Q: The target is the RsbT co-antagonist protein RsbRD N-terminal domain-containing protein.

Target sequence: MLSHRLIQLIQDHADGLTREALQDLLTNSRTPSFRKVPCEEIEARIGALYRNLGNWIGAPDDAVRAGYEDWGRKRFRQGIPVSELIYTMILAKHHLRRYIRDHGLVEFSGDRIAPAELLPLQMHSLQEANTMIGEFFDRALYHLARGYELEGAAERPRAACATTTRAR

Starting binder: MTFEELKDAVFNGEAEVVPLSLDGYPLAALFTDDYVYVAYADRLLRFTPEEYKTEKAKEKVEEAIKEVKQ

Modelled complex:
């Protein structure tokens, strides 16, 4: 119940979160190669993450793969270093976590908080939110990296192993 | 650490939250690298890991809960 309300609030604020993450990414010293990518493309991808957060949390692995593997392939083709691609997910997670922290008391506990229940319930809810969000970001990161790696293997020469000399 | 830092630690997975109760009263123990915190109502107690294992720590928690119930 609490987690669903928080997810809906995040989705309702997805555009603001997206703009913050995009601005951070475009000015961040750890992601310089993204400056060559059209900002609308970056914005669309980050926005889809936040806008559909409820669809990602709890999704089966095949759904997360379908959502993120091709993104990794594309970033390889664009010449984005894998470390910067990974850092994009770190930034997206950071801005999400900051938003939850700033709004978490009210939205974790609903509209009213009884003082006798505040901290134990709040801390448990924070741990649950961390677990759910962390599991999604970990799986998405794996599939991003896997897609990046698969695209690299498809473009790397098998010719390095193509000593196809036939025995007579 | 400050209360805000503790919230961040829990949310970042850097602290473990263990639900507890004492005589039916809901608590949480929060395990960090350096300290164990016991959350009850809107308050925290802090213990070193060694202190947390002692009967004195349990007595402090029991005494703290009595104060809140009043």
């Amino acid at each position: 119940m609490l987690s669903h309300r928080l997810i809906q609030l995040i989705q309702d604020h997805a555009d603001g979160l997206t703009r913050e993450a995009l601005q951070d990414l475009l000015t961040n010293s750890r992601t310089p190669s993204f400056r060559k990518v059209p900002c609308e493309e970056i914005e669309a991808r980050i926005g889809a993450l936040y806008r559909n957060l409820g669809n990602w949390i709890g999704a089966p692995d095949d759904a997360v793969r379908a959502g993120y593997e091709d993104w990794g392939r594309k970033r390889f083709r664009q010449g984005i270093p894998v470390s910067e691609l990974i850092y994009t997910m770190i930034l997206a997670k950071h801005h999400l976590r900051r938003y939850i922290r700033d709004h978490g008391l009210v939205e974790f506990s609903g509209d009213r908080i009884a003082p006798a229940e505040l901290l134990p319930l709040q801390m448990h809810s924070l741990q649950e939110a961390n677990t759910m969000i962390g599991e999604f970001f970990d799986r998405a990161l794996y599939h991003l990296a896997r897609g990046y790696e698969l695209e690299g293997a498809a473009e790397r020469p098998r010719a390095a192993c193509a000593t196809t000399t036939r025995a007579r | 650490m400050t209360f805000e830092e503790l919230k961040d630690a829990v949310f970042n997975g850097e602290a473990e939250v263990v639900p507890l109760s004492l005589d039916g009263y809901p608590l949480a123990a929060l395990f960090t690298d350096d300290y164990v915190y016991v959350a009850y109502a809107d308050r925290l107690l802090r213990f070193t890991p060694e202190e947390y294992k002692t009967e004195k720590a349990k007595e402090k928690v029991e005494e703290a809960i009595k104060e809140v119930k009043q």

A: All structures and binding outcomes here are computed predictions, and none comes from measurement.

Q: The first candidate makes the substitutions F3A and F11N in the binder's first helix and Y40E in its third strand. Do they leave binding intact?

A: No, they impair predicted binding. Neither design settles into a reliable position on the target, so contacts cannot explain why. The starting binder remains the reference, the design to beat.

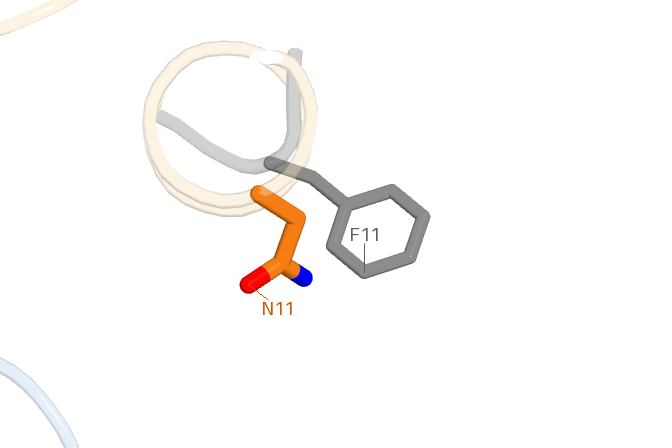
F11N, with the old side chain gray and the new one orange; target residues, otherwise blue, are too distant to appear. Throughout, dashed lines are the polar contacts of just the one model drawn; a bond that most other predictions lack is treated as absent in the text.

Q: Is F3K and E4Q in the first helix, with K60A in the third, an upgrade or a downgrade?

A: A large predicted upgrade, and all three enter the reference. The binder now has a defined placement: K3 rests against target L119, Q4 grazes target L105, and A60 makes no lasting contact. Lysine's long hydrocarbon stem can suit a leucine neighbor, but no substitution can be credited alone.

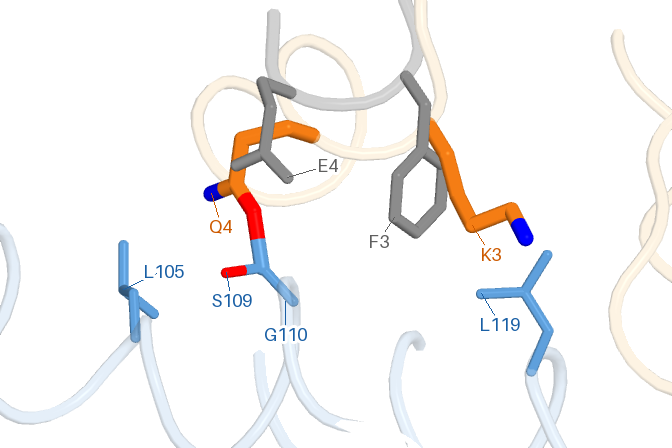
F3K and E4Q with target L105, S109, G110 and L119.

Q: Does the binder bind better with Q4E, plus V18E in the first strand?

A: No, about the same in the prediction, so the reference stays. Position 4 loses its faint contact with target L105, and position 18 stays off the target. The glutamine therefore seems unlikely to explain the previous gain.

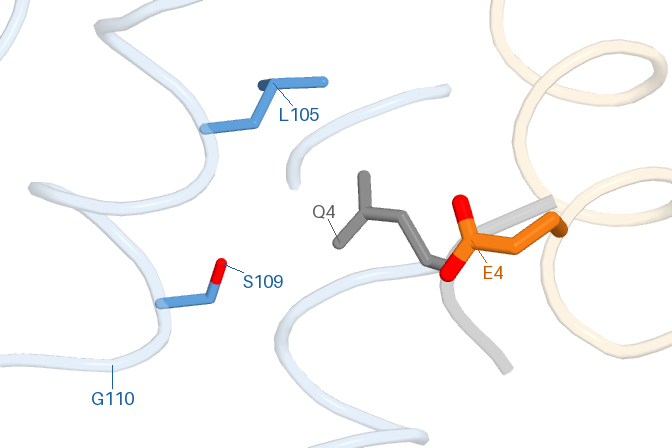
Q4E with target L105, S109 and G110.

Q: Does binding survive L30K and Y40F, in the second and third strands?

A: No, predicted binding suffers badly. Binder L30 lies against target M123 and Y40 skims target P120, but the candidate has no dependable placement. A charge beside the nonpolar methionine is a plausible cause, though Y40F may contribute.

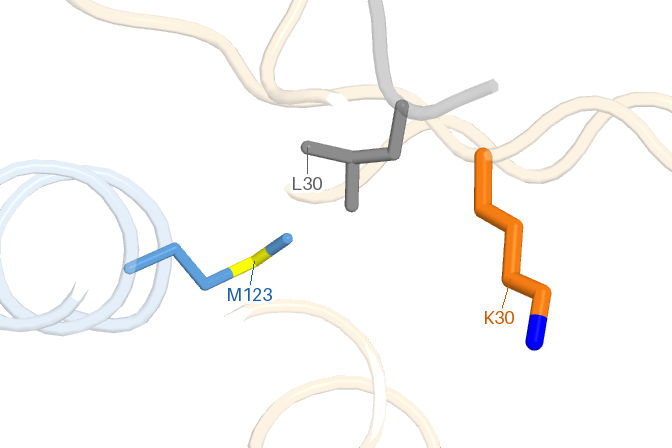
L30K with target M123.

Q: Are K3I and K7I, both in the first helix, a step up or down?

A: A step down, as modelled. Position 3 keeps target L119. Position 7 keeps target M123 and L126 and adds L105, but loses its hydrogen bond to Q122, while binder F11 loses target A129. Isoleucine cannot make that bond, and its branching near the backbone may fit this helix poorly.

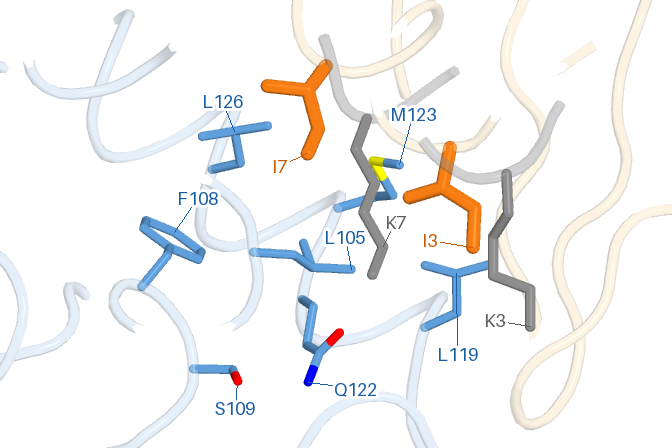
K3I and K7I with target L105, L119, Q122, M123 and L126.

Q: Is binding better with V10D in the first helix and L44F in the fourth strand?

A: No, it is predicted to be far worse. Binder V10 nestles among target M123, L126 and Q127, and L44 meets target L119. The candidate loses any clear placement, perhaps because burying aspartate is costly or because the larger phenylalanine crowds its surroundings.

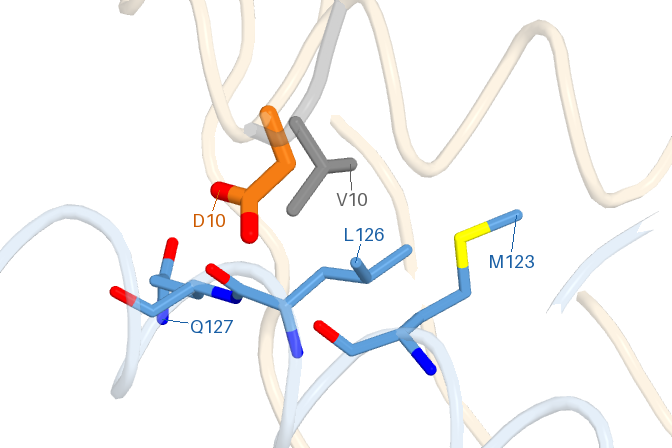
V10D with target M123, L126 and Q127.

Q: Do E16S and P19L, in the first strand, leave binding intact?

A: Yes, and they improve predicted binding, so both join the reference. Position 16 brushes target Q127 either way. Binder P19 has no steady contact, whereas L19 reaches target P120 and H124. Leucine covering those rings is the likelier explanation, and removing proline may also help the strand.

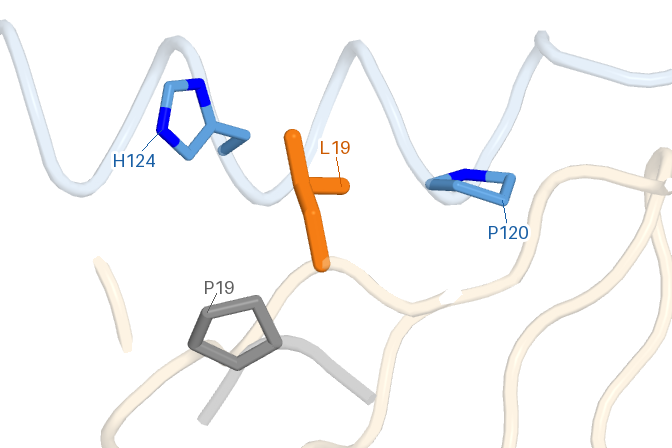
P19L with target P120 and H124.

Q: Upgrade or downgrade for P26D and A28F in the second strand, together with Y40F?

A: A steep predicted downgrade, with no reliable placement left. In the reference, P26 contacts target A116 and E117, while A28 and, faintly, Y40 meet target P120. Aspartate may repel that glutamate, and phenylalanine may not fit where alanine does.

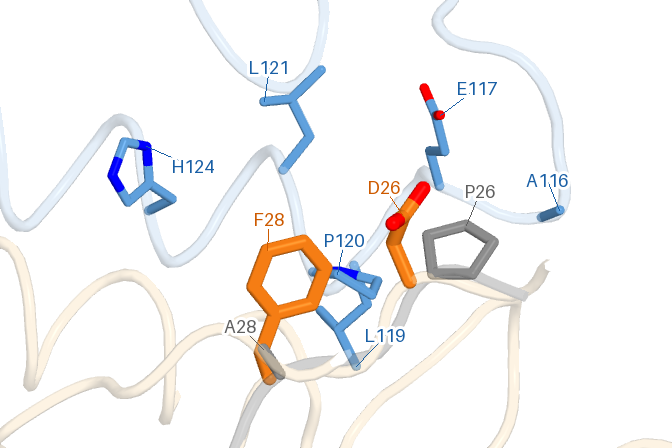
P26D and A28F with target A116, E117, P120 and H124.

Q: Does it bind better with D8Q in the first helix and Y25N in the second strand?

A: No, predicted binding is about the same, and neither is kept. Binder Q8 sits more fully against target R101, but position 25 lets go of target A116. Among other shifts, binder F11 gains target L6 and loses R97 and L126. The gains and losses may cancel.

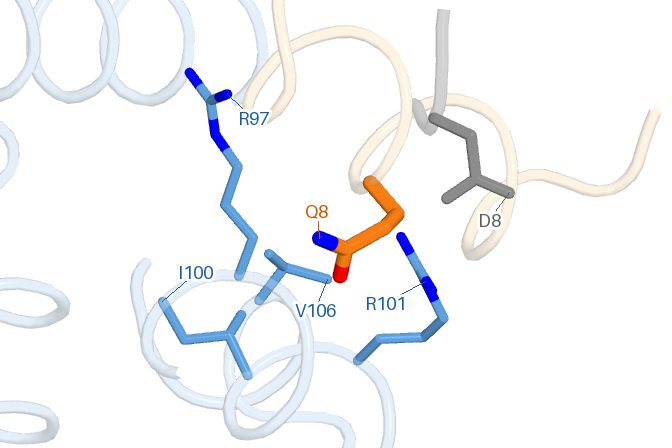
D8Q with target R97, I100, R101 and V106.

Q: Is binding preserved with K7L in the first helix and L20I in the first strand?

A: No, it is severely impaired in the prediction. Position 7 trades its hydrogen bond to target Q122 for packing against V106 and Q122, keeping M123 and L126. Binder F11 gains target L6 but loses L126, A129 and a backbone hydrogen bond to R97. Position 20 has no steady target contact either way, so any effect there is probably indirect. The contacts do not settle which substitution is responsible.

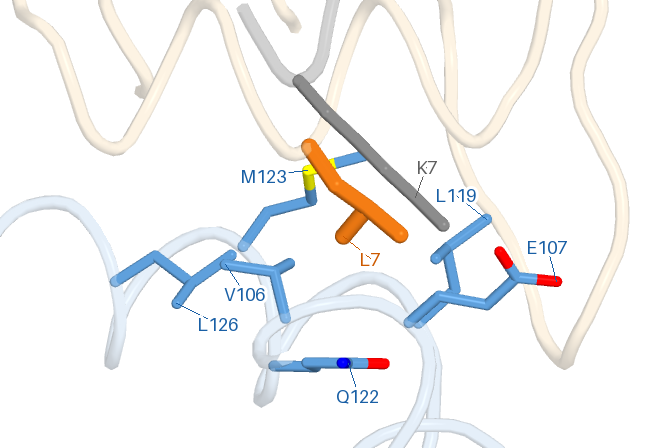
K7L with target V106, Q122, M123 and L126.

Q: Is V10T in the first helix, with D42V in a loop, an upgrade or a downgrade?

A: A large downgrade by prediction, leaving the placement uncertain. Binder D42 only skirts target P115, L118 and L119, while V10 sits against target M123, L126 and Q127. Threonine is close to valine in shape, so polarity may be the trouble, as with aspartate, although neither is tried alone.

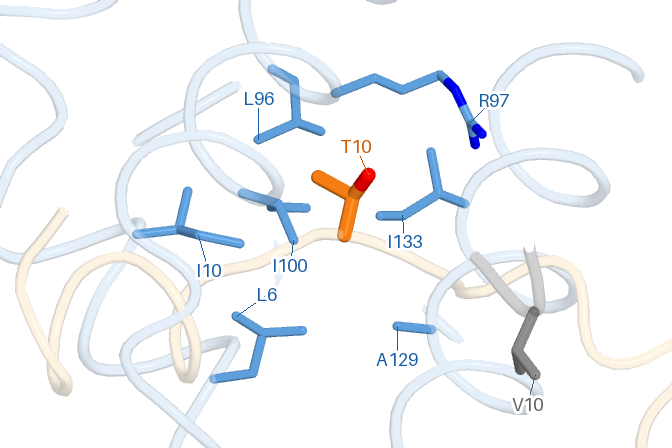
V10T, overlaid on the reference pose, with target L6, R97, I100, A129 and I133.

Q: Does the binder do better with K7L and D8Q together?

A: Yes, predicted binding is better, and both enter the reference. Binder L7 again gives up the hydrogen bond and lies against target V106, Q122, M123 and L126. Where D8 only grazes target R101, Q8 rests on it and hydrogen-bonds to its backbone. Binder F11 adds target L6 and V106. The earlier drop with K7L may thus reflect L20I, or leucine may need Q8 beside it.

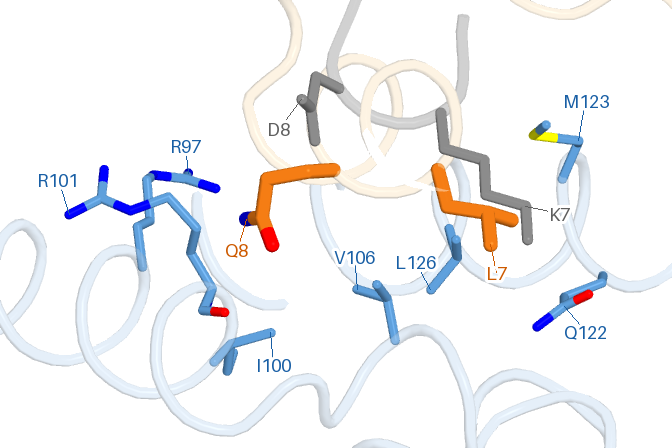
K7L and D8Q with target R101, V106, Q122, M123 and L126.

Q: Do K3I in the first helix and A64M in the third leave binding intact?

A: No, they weaken predicted binding. Position 3 still meets target L119, and position 64 stays off the target. Despite some new contacts elsewhere, binder V10 loses target M123 and F11 loses target V106 and N130, suggesting a less favorable seating of the helix.

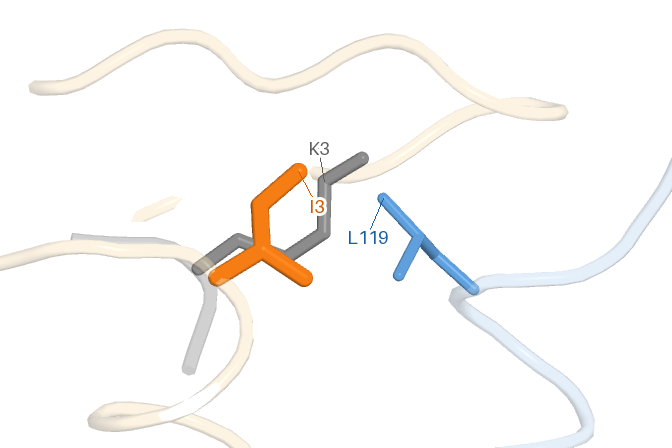
K3I with target L119.

Q: Are V17Y in the first strand, A41R in a loop and L44I in the fourth strand a step up or down?

A: A long step down in predicted binding. Binder Y17 keeps target M123, H124 and Q127, but exchanges a backbone hydrogen bond to Q127 for a bond to the backbone of P120. Binder R41 loses target A116, while positions 41 and 44 both retain target L119. The bulkier tyrosine and arginine may disturb a close fit.

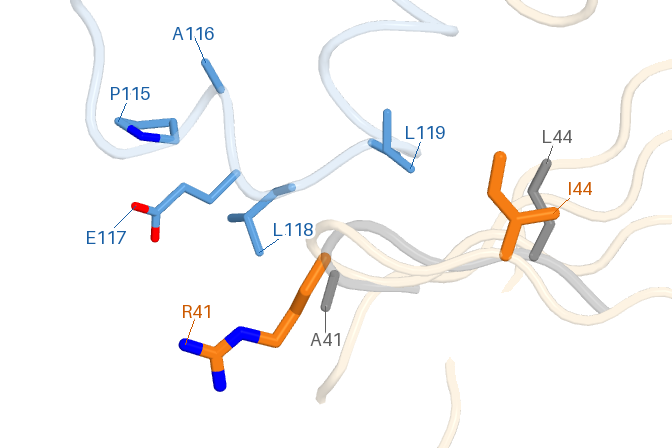
A41R and L44I with target P115, A116, L118 and L119.

Q: Is binding better with P26L and L30A in the second strand?

A: Yes, better as computed, and the reference takes both. Binder L26 extends proline's contact with target E117 to P120 and L121, plausibly burying more nonpolar surface. Binder A30 only brushes target M123, which binder A39 now contacts. Position 30 apparently does not need leucine's bulk.

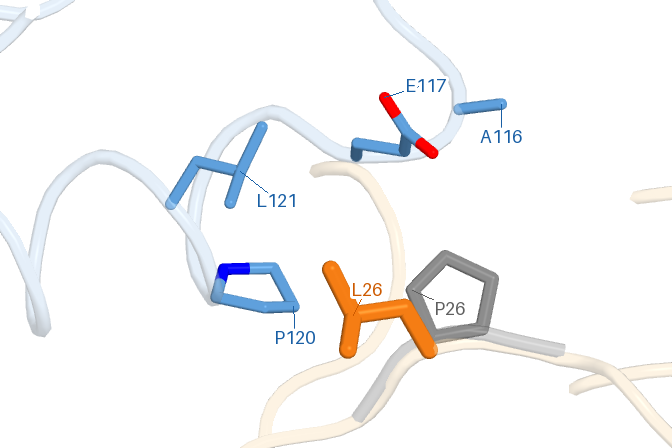
P26L with target A116, E117, P120 and L121.

Q: Does binding hold with L27K in the second strand, Y40F in the third and A41K in the following loop?

A: No, predicted binding declines. Positions 27 and 40 still skim target P120, and K41 keeps target A116 and the backbone hydrogen bond with L119. Binder F11 loses target N130 while N12 gains target R97, so the contacts offer no clear explanation.

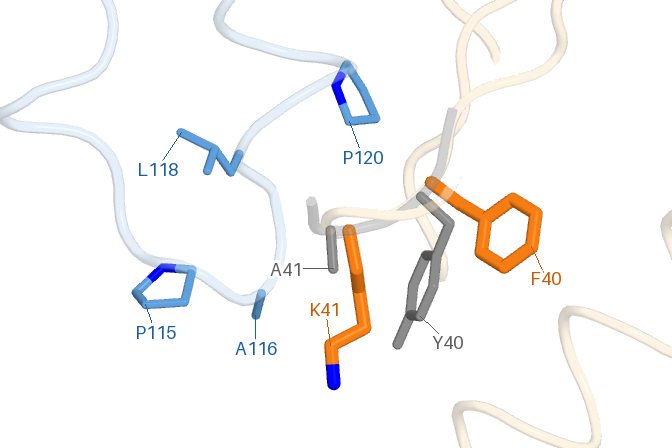
Y40F and A41K with target P115, A116, L118 and P120.

Q: Upgrade or downgrade for F11K in the first helix and A15Y in the loop after it?

A: A major predicted downgrade, with no trustworthy placement. Binder A15 hardly reaches target Q127, but F11 occupies a largely nonpolar site formed by target L6, R97, I100, L126, A129, N130 and I133. Replacing that ring with a charge is the likelier cause.

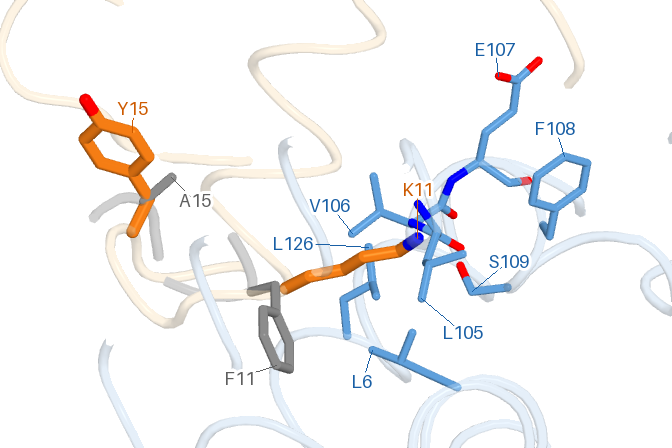
F11K and A15Y, overlaid on the reference pose, with target L6, L105, V106, F108 and L126.

Q: Does it bind better with Q4H and N12S in the first helix?

A: No, about the same by prediction, so neither is kept. Binder H4 firms up light contacts with target G104 and E107 and hydrogen-bonds to the latter, while position 12 still grazes target R97 and N130. A bond at the rim may gain little over bonding to water.

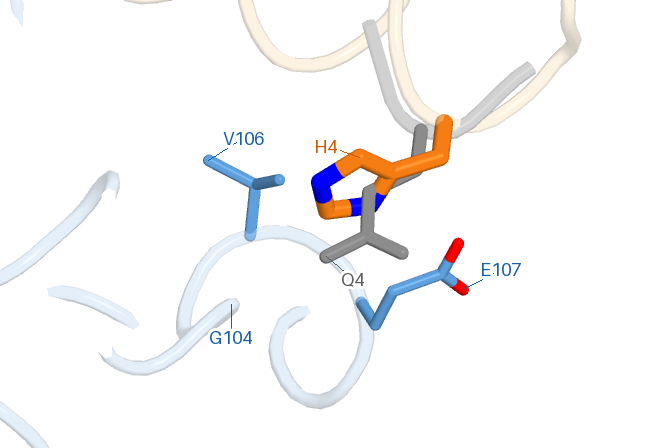
Q4H with target G104, V106 and E107.

Q: Which design comes out best overall?

A: The one carrying F3K, E4Q, K7L, D8Q, E16S, P19L, P26L, L30A and K60A. It has a confidently modelled interface and is predicted to bind far better than the start.

Its sequence: MTKQELLQAVFNGEASVVLLSLDGYLLAAAFTDDYVYVAYADRLLRFTPEEYKTEKAKEAVEEAIKEVKQ

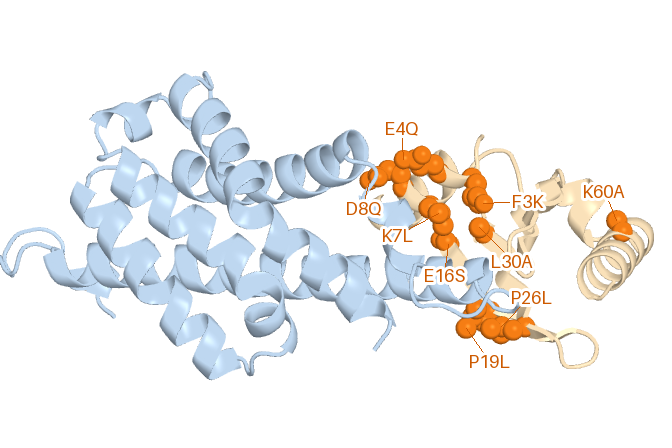
The final complex, with the target pale blue, the binder pale orange and side chains that differ from the start as orange spheres.

Q: What does this target want from a binder?

A: The predictions favor nonpolar coverage of the target helix that runs through L119, M123 and L126. On the binder's first helix, that means leucine at 7, valine at 10 and phenylalanine at 11, flanked by K3 against target L119 and Q8 against target R101. On the strands, they favor leucines at 19 and 26 around target P120. Small alanines suit positions 28, 39 and 41, and binder V17 and A41 supply backbone hydrogen bonds to target Q127 and L119, respectively.

They disfavor candidates with polar or charged residues at binder positions 10 and 11, charges at 26 or 30, bulky residues at 17, 28 or 41, isoleucine at 3 or 7, or a replacement for Y40. Because the substitutions come in groups, each preference is an inference, and K7L shows how differently one substitution can fare with different partners.